User: The target is collectin-11-like from Pecten maximus.

Target sequence: MTCDLGTLKWNSATVVCLDLSPYVALGYTEVCTTESVLKFVGNKVKFDVAKGSCEGDGGHLARPRTTVRWNCLKEYCFVKSREVHVWMDITDRIEEGVLLFTDNSPVPLPHYWQPGEPLASTKDSVDCVAVWSDAKQWDDLPCGNVAHYMCEIEL

Starting binder: MREFEGKYRVLIFPDGTIRIYAKSGLAVIIERDGEDAVSEEELKEMIRIAEEILEELEEEAKKQ

All structures and binding effects here are model predictions, not experimental findings.

Were the binder to carry Arg32Phe, how would it fare against the starting design, our reference?

Reply: Likely on par, so the reference stays. On the binder's fourth strand, Arg32 only grazes target Trp10 and Ala13. Phenylalanine rests against Ala13, and binder Glu42 meets Trp10, without evident benefit.

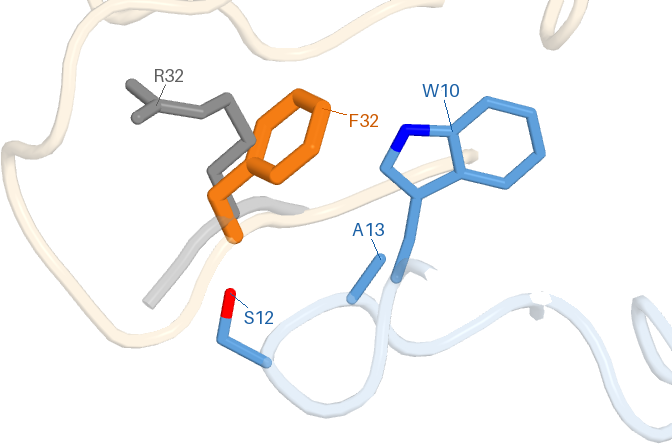
Arg32Phe near target Trp10, Ser12 and Ala13, with the old side chain gray, the new one orange and target residues blue. Here and below, any dashes link polar atoms that lie close in one sampled model; the description keeps to bonds found in a majority of the models.

User: Should Arg19Val with Glu31Thr, Arg32Glu and Glu42Arg be considered a gain-of-binding variant?

Reply: Yes, it is predicted to gain binding and becomes the reference. On the third strand, Val19 gives up arginine's hydrogen bonds to the backbone of target Val31 and Cys32 but keeps a nonpolar contact with Val31. Thr31 preserves the backbone pairing with target Thr14, Glu32 hydrogen-bonds to target Ser12, and Arg42 in the helix lies against target Trp10. Valine and threonine suit strands, which may help, but no single mutation can take the credit.

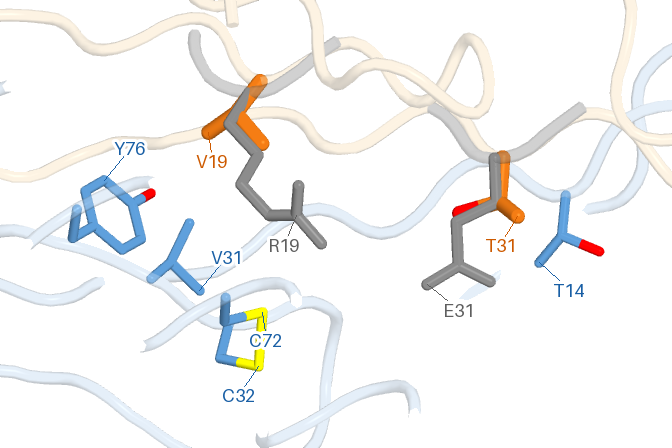
Arg19Val and Glu31Thr with target Thr14, Val31, Cys32, Cys72 and Tyr76.

User: Tell me whether the Pro14Glu, Ser24Asn, Leu26Ser, Glu32Pro variant gains or loses affinity.

Reply: It loses predicted affinity and is dropped. Loop residue Pro14 leans on target Glu75, where glutamate brings like charges together. Asn24 makes no lasting contact, Ser26 loses leucine's contact with target Asp19, and Pro32 loses the hydrogen bond to target Ser12. Proline also fits strands poorly, so several causes are plausible.

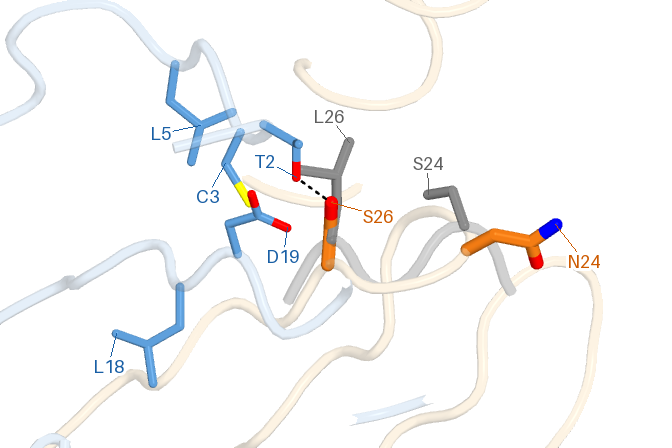
Leu26Ser and Ser24Asn with target Thr2, Cys3, Leu5, Leu18 and Asp19.

User: Could Tyr21Leu weaken the interaction?

Reply: Unlikely; it is predicted to strengthen it, and this becomes the reference. On the third strand, Tyr21 sits against target Leu20, Thr29 and Val31, hydrogen-bonding to Tyr76 and the Val31 backbone. Leucine only brushes the first three, so the contacts do not explain the gain. Perhaps a smaller side chain fits more easily.

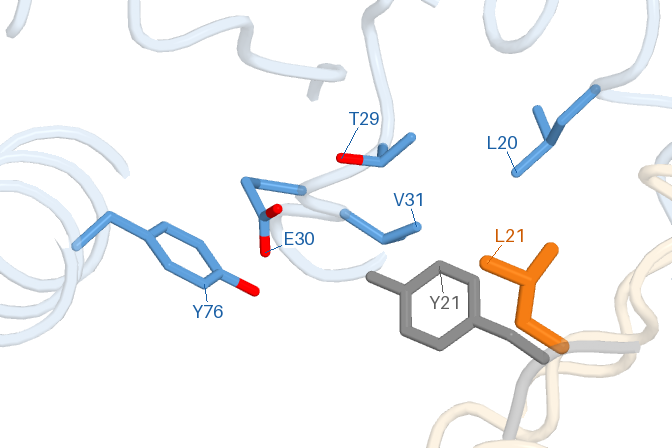
Tyr21Leu among target Leu20, Thr29, Glu30, Val31 and Tyr76.

User: Does combining Gly25His, Ala27Phe, Thr31Asn and Glu32Val reduce the binder's affinity?

Reply: Yes, predicted affinity falls sharply, and the design is discarded with no reliable binding arrangement. In the reference, Gly25, Ala27 and Thr31 pair through their backbones with target Leu20, Leu18 and Thr14. Bulky rings at 25 and 27 could obstruct this pairing, though the other mutations may contribute.

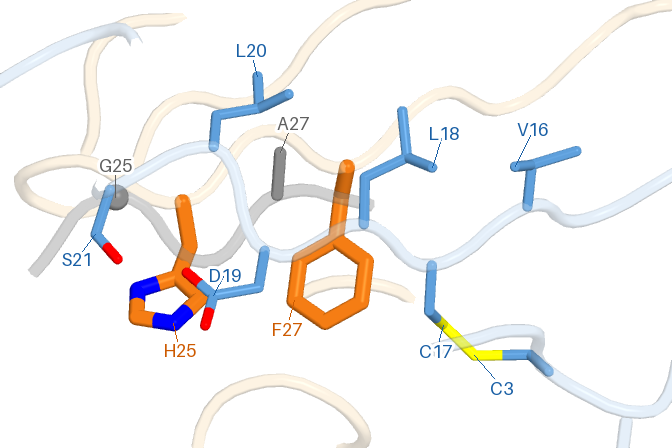
Gly25His and Ala27Phe, laid onto the earlier design's pose, beside target Cys3 and Val16 through Ser21.

User: Should Ile29Val be considered a downgrade from the reference?

Reply: No, it is predicted to be a lateral move and is not kept. Both branched side chains touch target Thr33 and Thr34 while the backbone pairs with target Val16, so isoleucine's extra carbon seems dispensable.

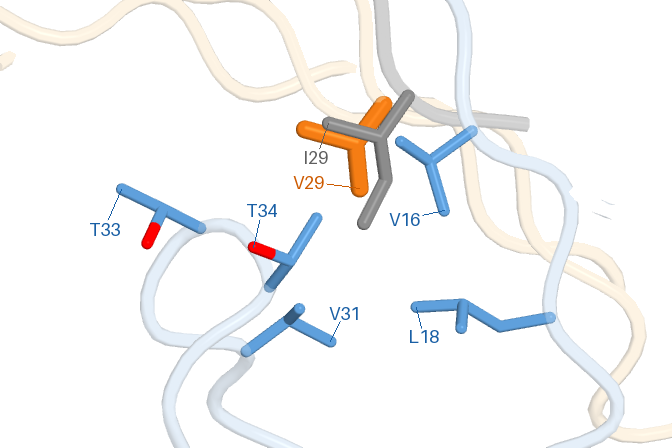
Ile29Val with target Val16, Leu18, Val31, Thr33 and Thr34.

User: How would a binder carrying Asp33Gln fare?

Reply: Likely on par with the reference, which stays. This loop position loses its hydrogen bond to target Thr14 and its contact with Ala13, but keeps its backbone bond to target Ser12, which may matter more.

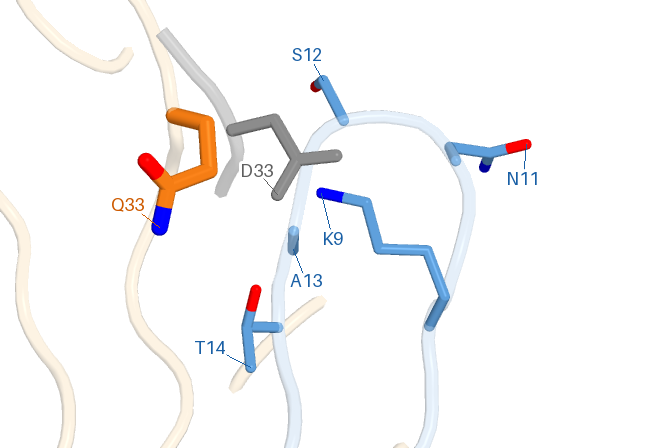
Asp33Gln beside target Lys9, Asn11, Ser12, Ala13 and Thr14.

User: Is Leu26Met a gain-of-binding variant?

Reply: No, predicted binding is neutral, and leucine stays. Methionine is similarly sized and nonpolar, and it lies against target Asp19 just as leucine does.

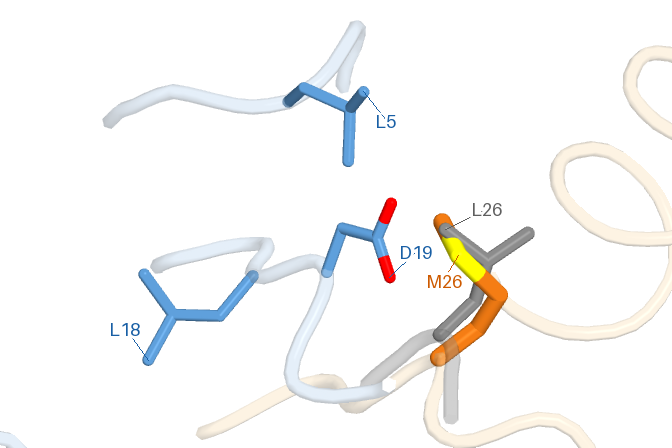
Leu26Met near target Leu5, Leu18 and Asp19.

User: Does the Val19Ser, Leu26His, Glu32Ala, Met46Phe variant gain or lose affinity?

Reply: It is predicted to lose affinity and is set aside. Ser19 trades nonpolar contact with target Val31 for a hydrogen bond to its backbone, His26 only skims target Leu18 and Asp19, and Ala32 cannot bond to target Ser12 as glutamate does. In the helix, Phe46 keeps methionine's contact with target Trp10 and adds Ala13. The individual effects cannot be separated.

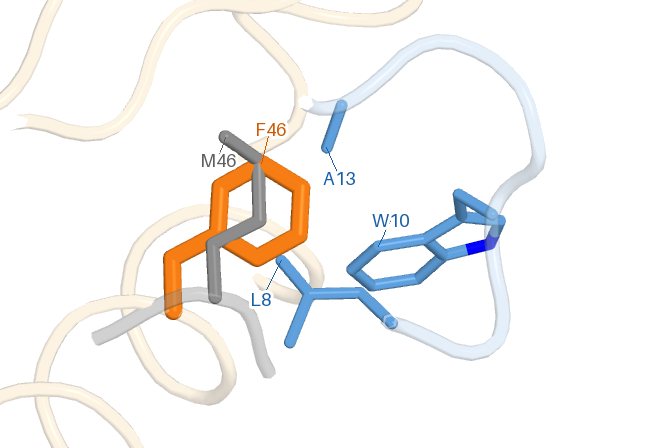
Met46Phe with target Leu8, Trp10 and Ala13.

User: Could Leu26Glu weaken the interaction?

Reply: Yes, it likely weakens it, so leucine stays. Glutamate leaves target Asp19 and hydrogen-bonds to the backbone of target Met1. Farther along, binder Glu32, Asp33 and Arg42 lose interactions with target Ser12, Thr14 and Trp10, respectively. Repulsion from Asp19 may be shifting the binder.

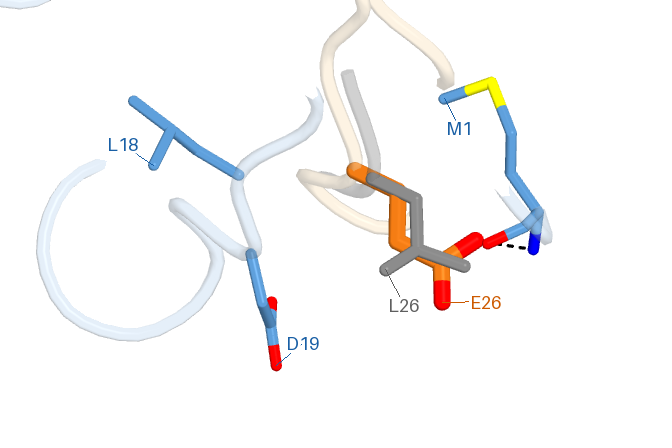
Leu26Glu with target Met1, Leu18 and Asp19.

User: Does Glu51Leu reduce affinity?

Reply: No, predicted affinity seems steady, and the reference stands. Neither residue at this helix position engages the target. Binder Ile30 gains contact with target Trp10 while Met46 loses it, with no apparent net effect.

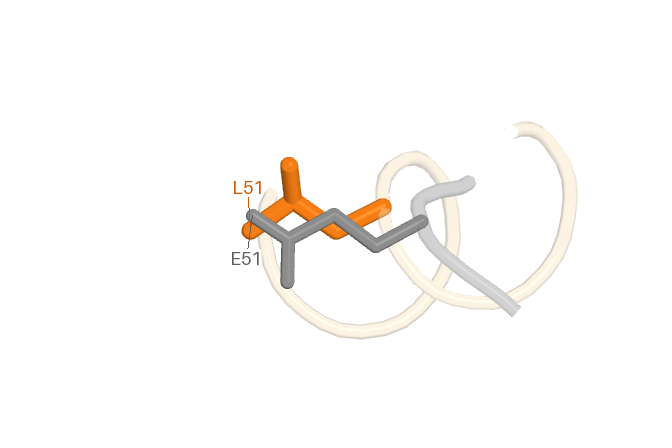
Glu51Leu, with no target residue close enough to be drawn.

User: Would Asp36Glu be a downgrade?

Reply: No, essentially a lateral move in the predictions, and it is not adopted. The charge is conserved, and this loop position has no persistent target contact either way.

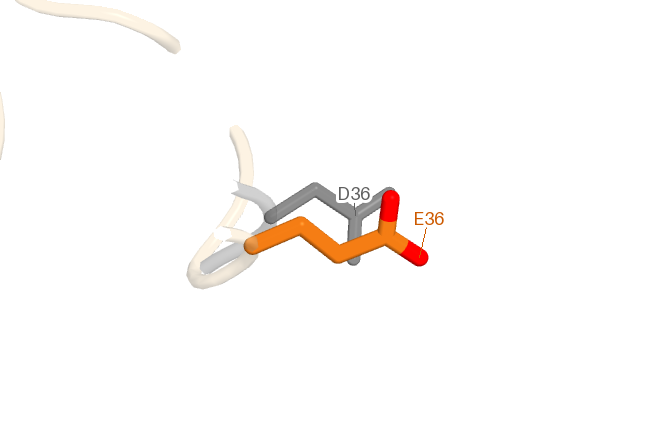
Asp36Glu, with no target residue near enough to show.

User: Were the binder to carry Leu11Tyr, how would it fare?

Reply: Likely better, and it becomes the reference. On the second strand, Leu11 scarcely reaches target Val31 and Tyr76. Tyrosine lies against target Tyr76 and Glu30 and hydrogen-bonds to Glu30, so a longer ring with a polar tip appears to suit this mixed surface. Binder Glu3 also gains a salt bridge with target Lys80, and binder Arg9 shifts its hydrogen bond from the backbone of target Thr29 to its side chain.

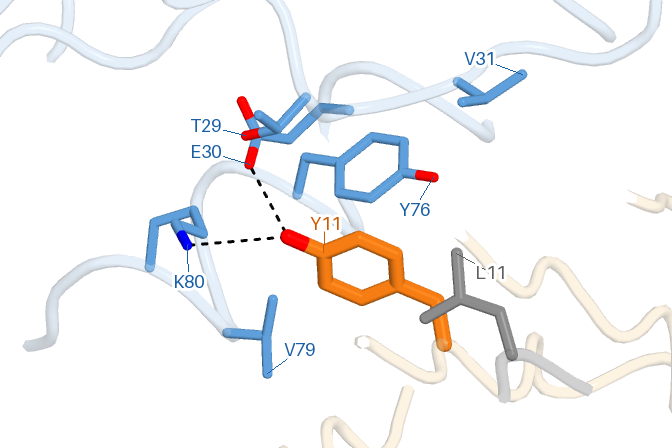
Leu11Tyr among target Thr29, Glu30, Val31, Tyr76, Val79 and Lys80.

User: Should Glu32Gln count as a gain-of-binding variant?

Reply: No, binding is predicted to be neutral, and glutamate stays. Glutamine loses the hydrogen bond to target Ser12 and only brushes Ser12 and Ala13, which suggests that bond is not essential.

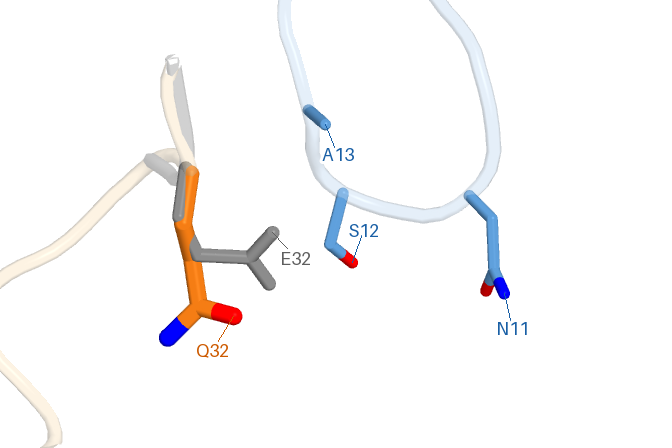
Glu32Gln beside target Asn11, Ser12 and Ala13.

User: Tell me whether Ala27Arg with Ile30Asn, Asp33Phe and Leu57Tyr gains or loses affinity.

Reply: It loses a great deal of predicted affinity and is dropped, with no dependable model of the complex. In the reference, Ala27 pairs with target Leu18, Ile30 and Leu57 cover target Val15 and Cys17, and Asp33 forms a salt bridge with target Lys9. Crowding, lost nonpolar contact and lost charge pairing could all contribute. Both designs with a large residue at 27 fare very poorly, though neither isolates it.

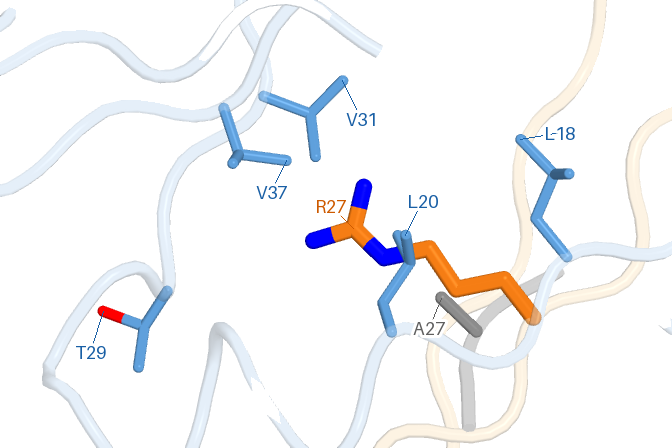
Ala27Arg with target Leu18, Leu20, Thr29, Val31 and Val37.

User: Could Glu56Lys weaken the interaction?

Reply: Unlikely; predicted binding stays similar, and the reference holds. In the helix, Glu56 grazes target Met1 and Thr2, while lysine settles against Thr2. This peripheral site seems to accept either charge.

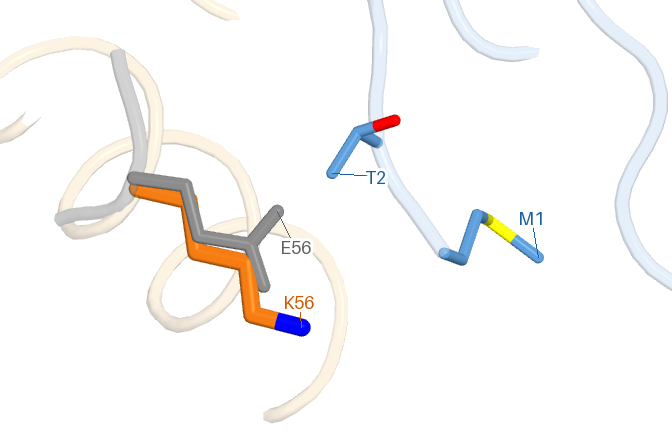
Glu56Lys near target Met1 and Thr2.

User: Does Glu32Arg reduce affinity?

Reply: Yes, predicted affinity seems to decrease, so glutamate stays. Arginine loses the hydrogen bond to target Ser12, and binder Glu45 comes away from target Trp10. Glutamine loses the same bond harmlessly, so that alone is no explanation. Bulk may matter, since phenylalanine does no better than arginine in the starting design, but the contacts leave this unsettled.

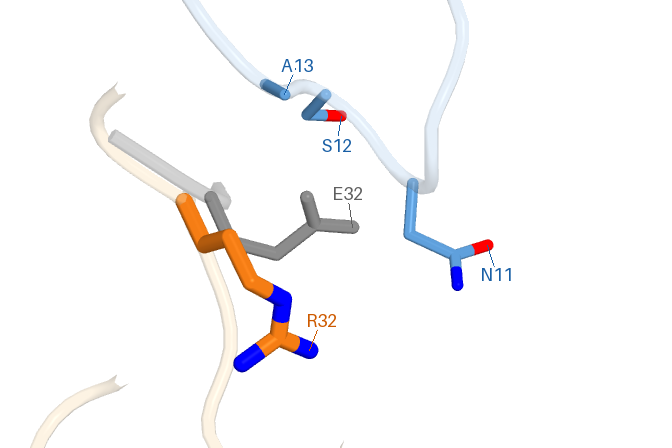
Glu32Arg beside target Asn11, Ser12 and Ala13.

User: Should Leu26Arg be considered a downgrade?

Reply: No, it is a predicted lateral move and is not kept. Arginine gives up the contact with target Asp19, forms no salt bridge and only skims target Leu18. That contact thus seems optional, supporting the idea that glutamate's problem here is its negative charge.

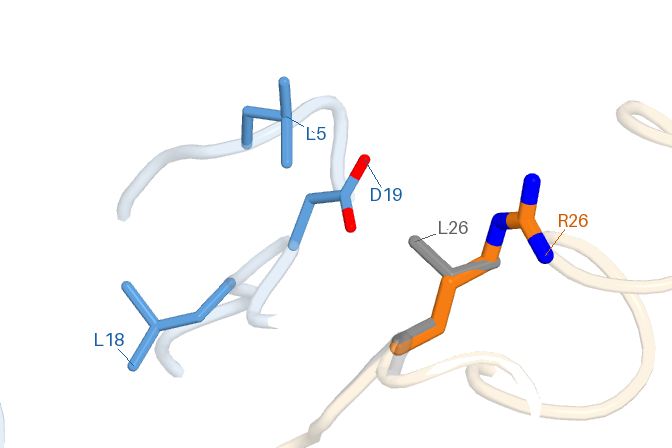
Leu26Arg near target Leu5, Leu18 and Asp19.

User: How would the binder fare with Arg9Leu?

Reply: Likely on par with the reference, which stays. On the second strand, Arg9 hydrogen-bonds to target Thr29 and forms a salt bridge with target Glu30, but sits near the positive target Lys80. Leucine merely brushes Thr29, so the lost attraction and relieved repulsion may cancel.

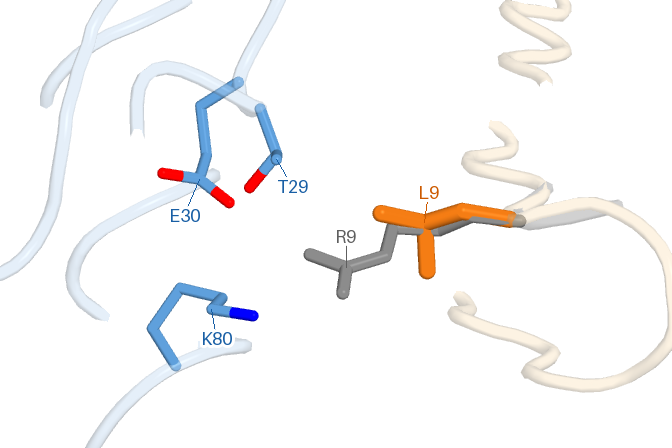
Arg9Leu with target Thr29, Glu30 and Lys80.

User: Which design is best overall, and what does this target want from a binder?

Reply: The best design carries Leu11Tyr, Arg19Val, Tyr21Leu, Glu31Thr, Arg32Glu and Glu42Arg. It is predicted to bind far better than the start, with a confidently modelled interface.

Final binder: MREFEGKYRVYIFPDGTIVILAKSGLAVIITEDGEDAVSEERLKEMIRIAEEILEELEEEAKKQ

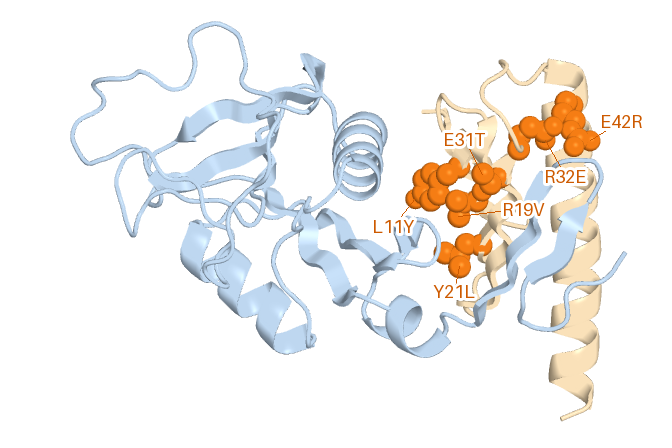
The whole final complex, with the target pale blue, the binder pale orange and side chains that differ from the start as orange spheres.

The predictions favor a binder that pairs its backbone with the target's strand: Gly25, Ala27, Ile29, Thr31 and Asp33 meet target Leu20, Leu18, Val16, Thr14 and Ser12. Small residues at 25 and 27 look safest, and isoleucine or valine serves at 29.

On one flank, they favor tyrosine at 11 against target Glu30 and Tyr76, and leucine over tyrosine at 21. Binder Val19 covers target Val31, while Phe13 and Pro14 lie against the target helix around Glu75. On the other flank, binder Arg42, Glu45, Met46 and Ile49 surround target Trp10, and nonpolar Ile30, Ile53 and Leu57 cover target Val15, Cys3 and Cys17. Most of these flanking residues are never varied alone, so their importance is inferred.

Position 26 accepts leucine, methionine or arginine, and 32 does equally well with glutamate or glutamine. The substitutions tried at 9, 36, 51 and 56 matter little. The predictions argue against glutamate at 26, arginine at 32 and, less certainly, bulky residues at 25 and 27 that could crowd the paired strands.